The starting design is a 94-residue helical minibinder set against a DUF2141 domain-containing protein from Bacteroidota. Every structure and binding effect here is computed, and none has been measured.

Target: MLTISYAHAQETQINITGIKSVKGKIVLSLFKNSQAFDKEQPYKSFVFDKNDLVNGALTVTIKVETGTYGIALLDDENSNGKMDKSFIGIPKEGFGFSDFYLEKLKKPAFDDFKVDLKAAHNKVAIRVKYL

Starting design: DEDEGLSEAERLARAHRRIMYIANLGELLEEMLDKLMKAAEKEIKNKKLRKSAKNLIKAIKKAVKEGTLDADEFKKNIEKVKELFRMDRLVLGQ

Structure prediction before any mutation:
Amino acid sequence: MLTISYAHAQETQINITGIKSVKGKIVLSLFKNSQAFDKEQPYKSFVFDKNDLVNGALTVTIKVETGTYGIALLDDENSNGKMDKSFIGIPKEGFGFSDFYLEKLKKPAFDDFKVDLKAAHNKVAIRVKYL
Amino acid sequence: DEDEGLSEAERLARAHRRIMYIANLGELLEEMLDKLMKAAEKEIKNKKLRKSAKNLIKAIKKAVKEGTLDADEFKKNIEKVKELFRMDRLVLGQ
């Protein structure tokens, strides 16, 4: 089956808020469906520095074909926080999901954060959460 | 399509696994806190200190379930629980 899509990737603006510091990099991982998300199989990933961070906000642009995606964010600060050996380490990295703020610490369903990226005017918001 | 080296793809997949770990952290912490509750019930002999430890562990577990956990606050509260274990040993004459 041939899928007719645009020959060119479309720009999508990602408005990221709640970033605590300029240290490290932002990693975005895109998933095409629930199965890919559950199996940790991203379709594409993007890495951005935080040089343009202003008041915890950063706007980045990605290029991907039109379609439905779930976008997950990691604020990869290269955290070195460690717990005692008898406890599970609680990471200091920030995280987020497209158009969805994770209120409870349980895995979201793909449908909670999926977004439809169209031929033009794609805007996605991601609010970063830290523990 | 972007050109990616195999080691770069592996580094990005690791970042994704980190995201998934954080998103599932609630279940992991609940398991740990259940074990800590059992330890408090078994090991703290002073009745008042045992009740205090159990109440604090219950409060931490509630914050985890409700998604209101703060990492620094969690560490501070866990240290308070550890101190109750230490105080119990001192009270017992030690």

The binder's first helix lies across the target's strands, with Ile19 on target Leu74, Ile22 on target Pro91 and Phe95, and Arg18 forming a salt bridge to target Glu93. Its second and fourth helices meet the loops carrying target Phe87, Ile90 and Leu131. Each step mutates the running best, initially this design.

Problem: Would the M32A variant bind the target less well than the running best?

Solution: No, it is predicted to bind about as well, and is not kept. Shortening this second-helix side chain trades target Phe87 for Ile88 as the pose shifts, so the methionine seems dispensable.

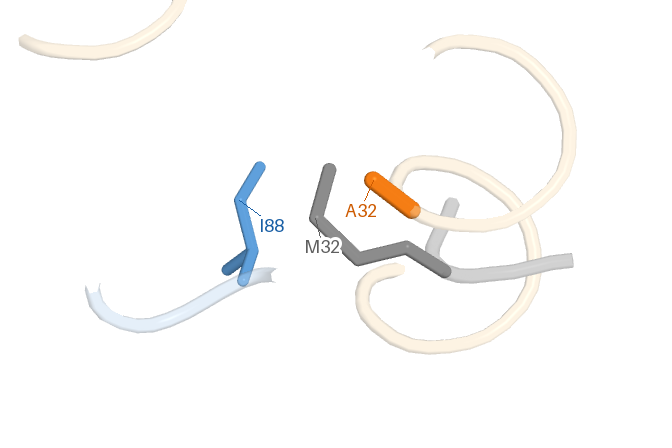
M32A near target Ile88, with the old binder overlaid on the new pose; old side chains are gray, new ones orange and target residues blue. The close-ups each come from a single predicted structure, whose polar contacts are dashed; some don't hold up in repeat predictions, and the text doesn't count them.

Problem: For binding, is the L12E, H16F, L28Q variant an upgrade or a downgrade?

Solution: Neither; a predicted sideways move. In a shifted pose, Phe16 adds target Phe31 and Pro42, while Glu12 loses target Val47, so the first helix's hydrophobic gains and losses may cancel. Position 28 stays off the interface.

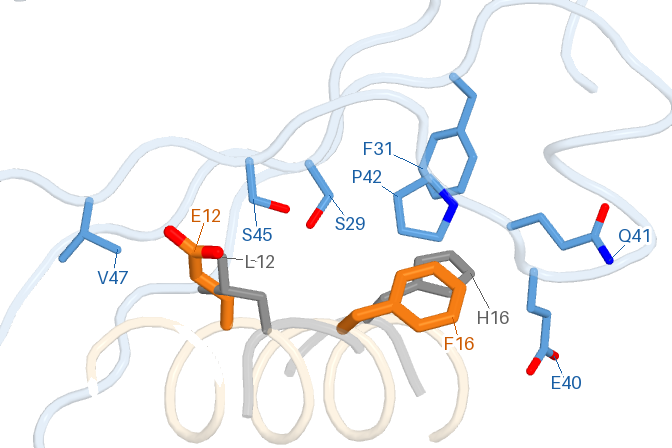
H16F and L12E near target Phe31, Pro42 and Val47.

Problem: Would the binder bind better or worse after H16L and A39R?

Solution: Better, by prediction, and this becomes the running best. Leu16 exchanges the histidine's contact with target Glu40 for Phe31 and Pro42, a natural nonpolar match. Arg39 finds no lasting partner, which points toward the leucine without isolating it.

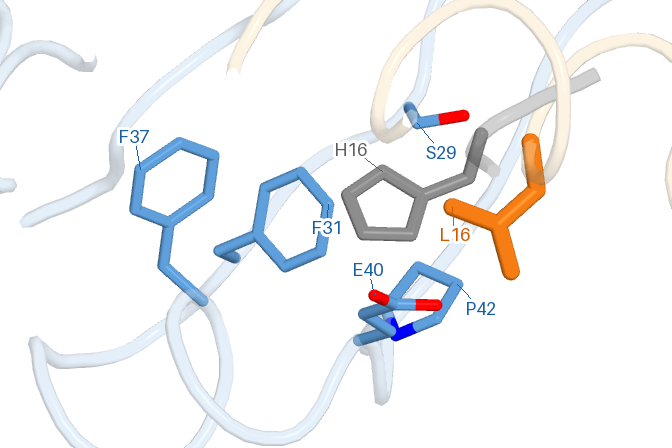
H16L near target Phe31, Glu40 and Pro42.

Problem: Would R11E, R18E, L69F and D70E together weaken binding?

Solution: No, modelled binding is similar. Salt bridges from positions 11 and 18 to target Asp76 and Glu93 become pairings of like charges. Phe69, in a binder loop, adds target Ile90 and Leu131, which may compensate.

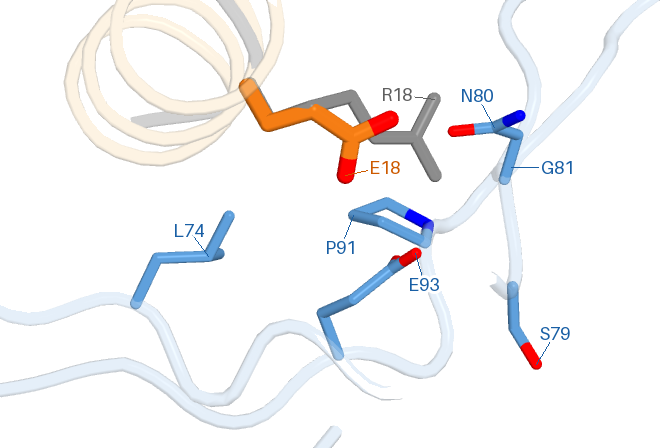
R18E near target Leu74 and Glu93.

Problem: Is the R11K, L16M variant an upgrade or a downgrade?

Solution: A large predicted downgrade, with no reliable placement on the target. Arg11 had bridged to target Asp76, and Leu16 had covered target Phe31 and Pro42. Those contacts don't explain why such conservative swaps cost so much.

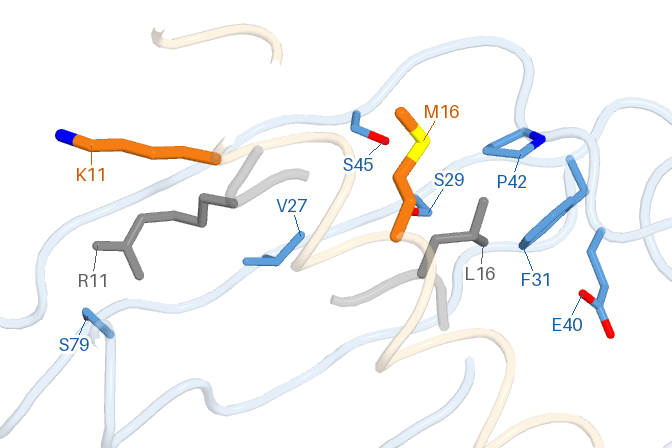
L16M and R11K near target Val27, Phe31 and Pro42.

Problem: Would the binder bind better or worse after G26D?

Solution: Worse, the prediction says. Early in the second helix, the glycine grazes target Leu105, whereas the aspartate grazes target Lys107. Farther away, binder Arg14 loses its salt bridge to target Asp76, suggesting that the new side chain disturbs the first helix's seating.

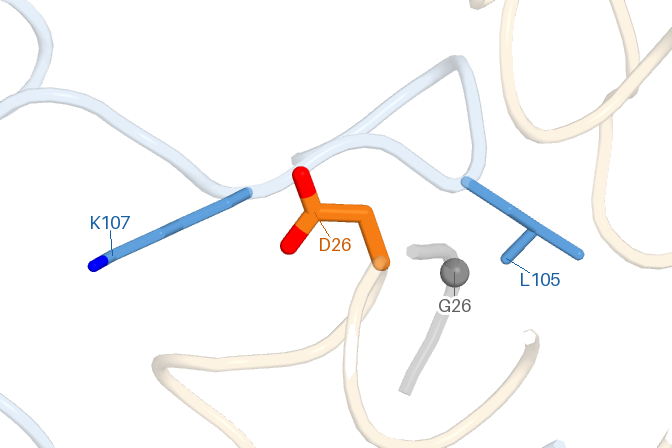
G26D near target Leu105 and Lys107.

Problem: Would the M20H, N24W, E66Y variant bind less well?

Solution: Yes, far less well in the model, which cannot dock it convincingly. Met20 had rested on target Phe37 and Glu40, while the other two positions only brushed the target. A more polar residue at 20 or a bulky tryptophan in the short loop at 24 could be responsible.

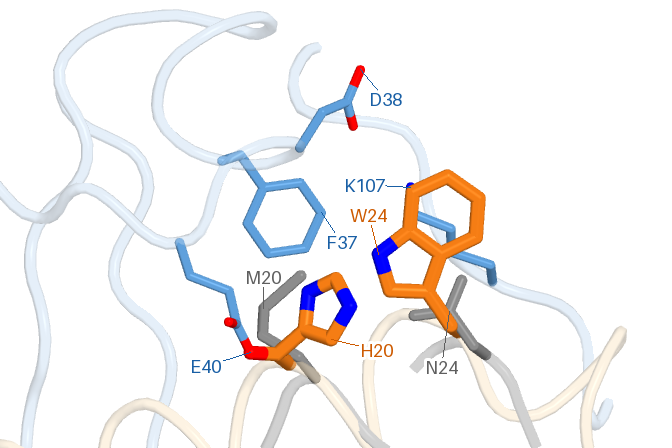
M20H and N24W near target Phe37, Glu40 and Lys107.

Problem: Is the I22F, G26D, L28N variant an upgrade or a downgrade?

Solution: A large predicted upgrade, and all three are carried forward. Phe22 keeps target Pro91 and Phe95 and extends to Leu74 and Glu93, plausibly filling that surface better. The pose shifts, seating binder Ala23 against target Phe37 and Phe97.

Asp26 now lies against target Lys106, a suitable neighbor for an acid, while Asn28 has no steady partner. G26D alone was unfavorable, so either its companions outweigh it or the new pose accommodates it.

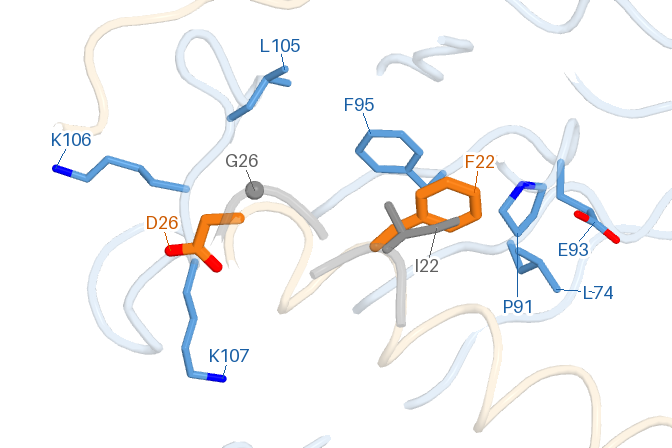
I22F and G26D near target Pro91, Phe95 and Lys106.

Problem: Would the binder bind better or worse after F22R and A23M?

Solution: Much worse, by prediction, with no dependable pose. Arginine brings charge to the site on target Pro91 and Phe95, and methionine may crowd target Phe37 and Phe97 where alanine fitted.

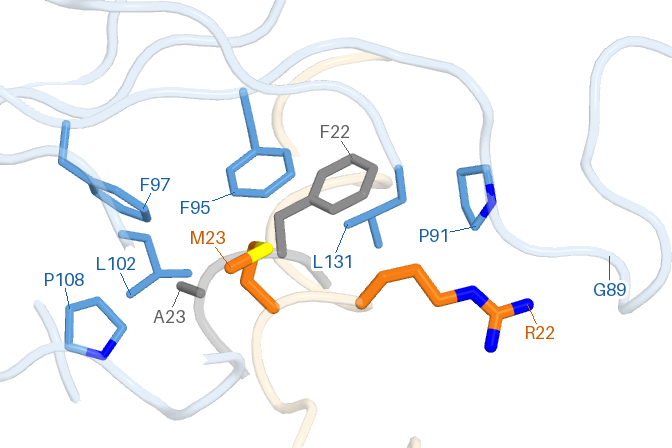
F22R and A23M overlaid on the earlier pose, near target Pro91, Phe95 and Phe97.

Problem: Would the R14N, L69F, A71R, K82E variant bind less well?

Solution: Yes, predicted binding falls sharply and the pose becomes uncertain. Ala71, on the fourth helix, had touched target Lys129, so a long, positive arginine may be unwelcome. The other mutations remain suspects, though L69F was tolerated in an earlier combination.

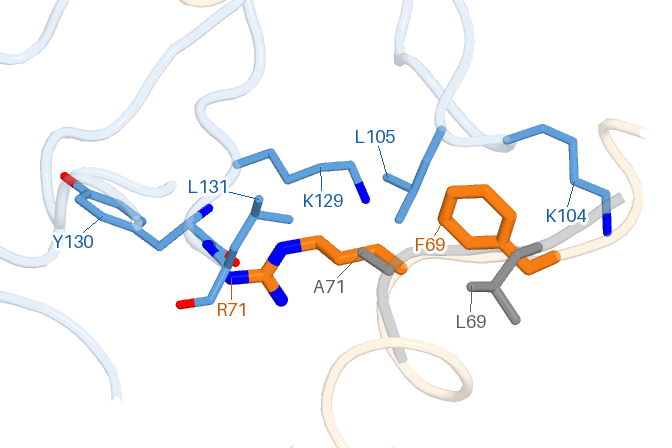
A71R and L69F overlaid on the earlier pose, near target Leu105 and Lys129.

Problem: Is the D70M, A71V variant an upgrade or a downgrade?

Solution: Neither, by prediction. Met70 leans more firmly on target Glu103 and Lys104, and Val71 adds target Leu105 and a backbone hydrogen bond to target Glu103. More contact along this charged loop brings no evident benefit here.

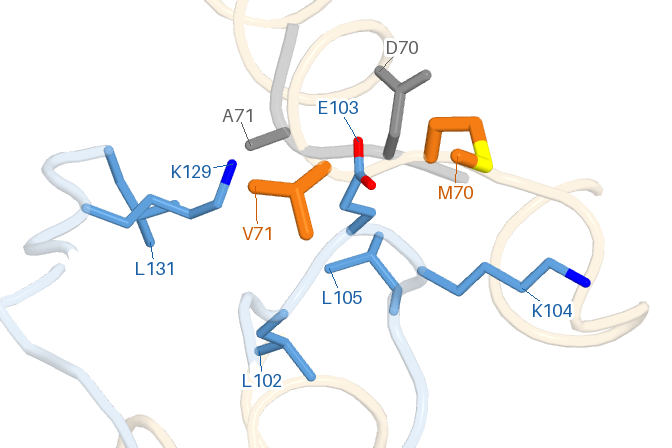
A71V and D70M near target Glu103, Lys104 and Leu105.

Problem: Would the binder bind better or worse after E30L, M32A, D70T and L90I?

Solution: Better in the model, giving a new running best. Thr70 settles on target Lys104, which the aspartate only skimmed. Ala32 retains target Ile88, and binder Leu33 now joins it. Binder positions 30 and 90 stay off the interface, and no single mutation can claim the gain.

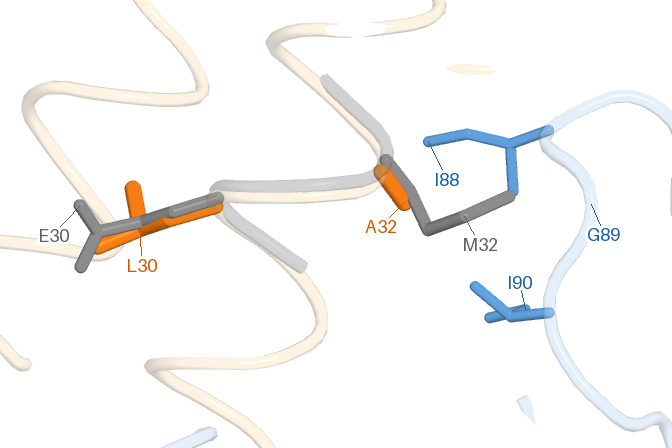
M32A and E30L near target Ile88 and Ile90.

Problem: Would the E2D, N24Q, L29F, L69Y variant bind less well?

Solution: Yes, far less well by prediction, with no credible pose. Asn24 had hydrogen-bonded to target Lys107, Leu29 and Leu69 had shared target Leu105, and Glu2 was peripheral. Two new rings may overcrowd that patch, or glutamine may misplace the bond.

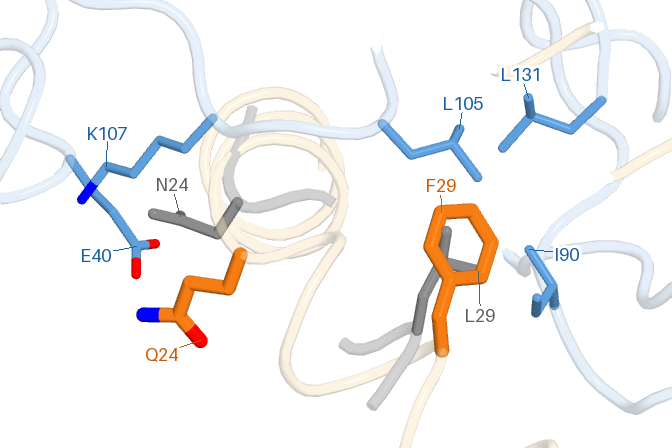
L29F and N24Q near target Ile90, Leu105 and Lys107.

Problem: Is the D3N, E4Q, K75H variant an upgrade or a downgrade?

Solution: A computed sideways move. In the binder's tail, position 3 switches its hydrogen bond from the backbone of target Gly81 to that of Ser79, and position 4 stays free. His75 gives up the lysine's hold on target Tyr130 and Leu131, but also its proximity to positive target Lys20, perhaps an even trade.

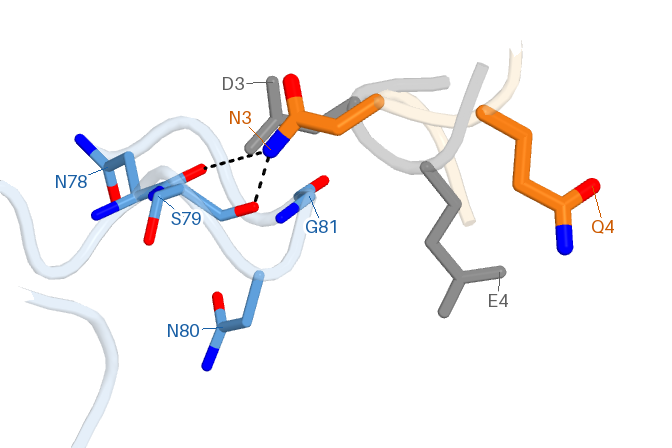
D3N and E4Q near target Ser79, Asn80 and Gly81.

Problem: Would the binder bind better or worse after L25I?

Solution: Better, according to the prediction, and it is kept. At the start of the second helix, isoleucine retains target Leu105 and Leu131 and adds Lys106. Binder Phe22 and Phe74 also reach target Leu131, suggesting that branching nearer the backbone tightens the whole hydrophobic cluster.

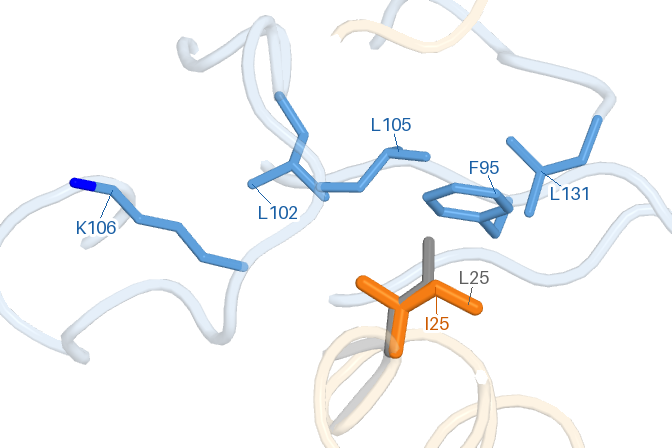
L25I near target Leu105, Lys106 and Leu131.

Problem: Would the I25T, V81A variant bind less well?

Solution: Yes, much less well in the model, which finds no trustworthy pose. Threonine keeps the branching but is smaller and polar, probably a poor match for target Leu105 and Leu131. Val81 only brushed target Phe87, though shrinking it could affect the binder's fold.

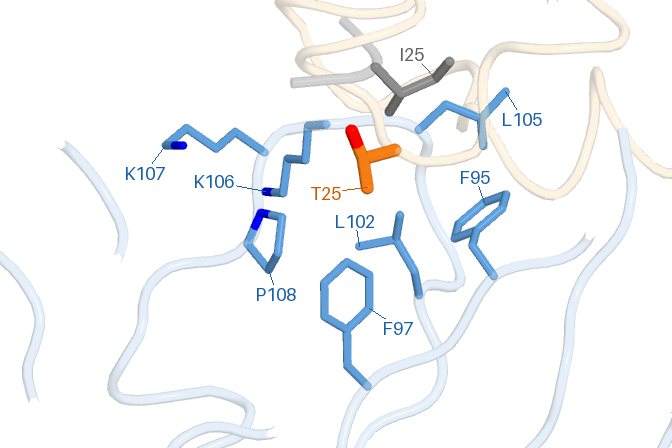
I25T overlaid on the earlier pose, near target Leu105 and Lys106.

Problem: Is the T68D variant an upgrade or a downgrade?

Solution: Neither; predicted binding holds level. This loop position goes from a glancing contact with target Lys104 to a hydrogen bond involving backbone. Binder Leu69 and Phe74 lose some hydrophobic packing, possibly offsetting it.

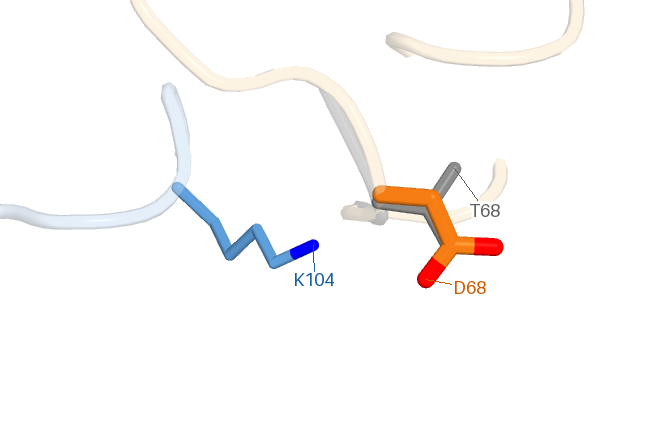
T68D near target Lys104.

Problem: Would the binder bind better or worse after I19S, L29F, T68W and L69D?

Solution: Much worse, by prediction. Ser19 loses target Leu73, and Asp69 keeps its backbone bond to target Leu105 but stops packing against it. Phe29 gains target Leu105 and Leu131, while binder Ile25 loses the latter, and Trp68 remains marginal. Polar residues replacing hydrophobic ones are a likely cost.

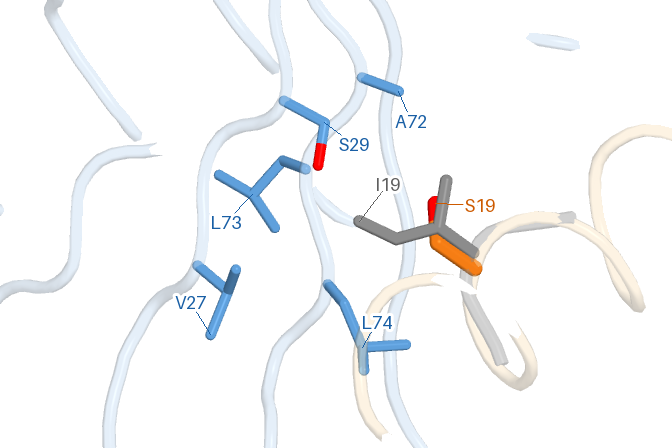
I19S near target Ala72, Leu73 and Leu74.

Problem: Would the L12Q, M20F, T70V, K82F variant bind less well?

Solution: Yes, it is expected to bind less well. Phe20 and Val70 keep their predecessors' partners, Gln12 slips off target Val27, and Phe82 adds target Ile88. Binder Phe74 loses target Leu131, but the contacts offer no clear explanation.

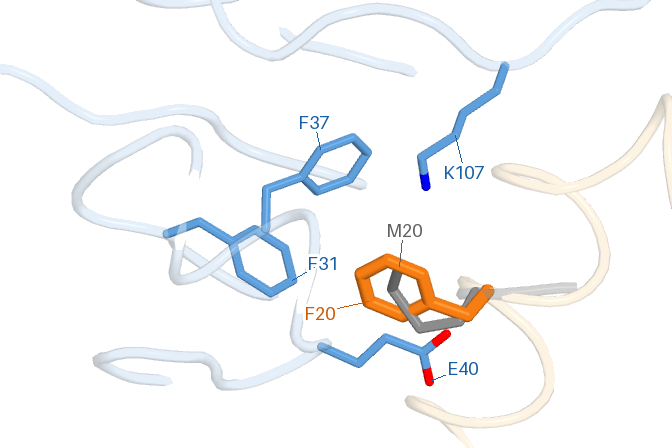
M20F near target Phe31, Phe37 and Glu40.

The best design overall is the one produced by L25I. It also carries H16L, I22F, G26D, L28N, E30L, M32A, A39R, D70T and L90I, and is predicted to bind far better than the start, with a confidently modelled interface.

Final design: DEDEGLSEAERLARALRRIMYFANIDENLLEALDKLMKRAEKEIKNKKLRKSAKNLIKAIKKAVKEGTLTADEFKKNIEKVKELFRMDRIVLGQ

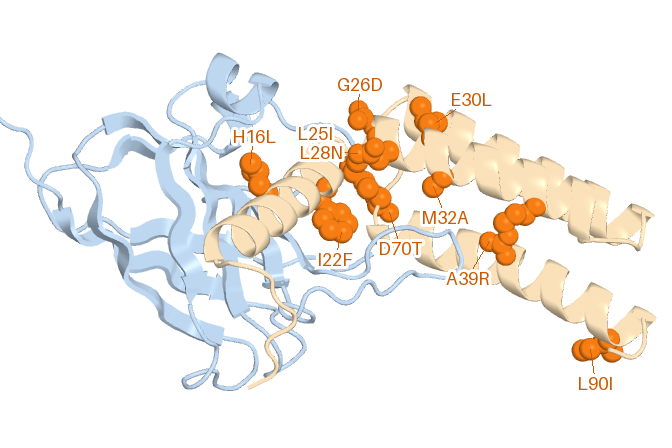
The final complex, with the target pale blue, the binder pale orange and side chains that differ from the start as orange spheres.

The predictions favor a hydrophobic face on the first helix: leucine at 16 against target Pro42, isoleucine at 19 on target Leu73 and Leu74, and methionine at 20 on target Phe31 and Phe37. Next come an aromatic ring at 22 over target Pro91 and Phe95, and a small alanine at 23 against target Phe37 and Phe97.

The best-supported single choice is isoleucine at 25, against target Leu105 and Leu131, with binder Leu29, Leu69 and Phe74 completing the hydrophobic surface. Binder Asn24 and Asp26 supply hydrogen bonds to target Lys107, although Asp26 appears in a gain only alongside other mutations.

The predictions discourage polar or charged replacements at 19, 22 and 25, and extra bulk at 23, 24 and 29, though that evidence comes from combined mutations. Additional contacts around binder positions 68 to 71 do not reliably improve predicted binding.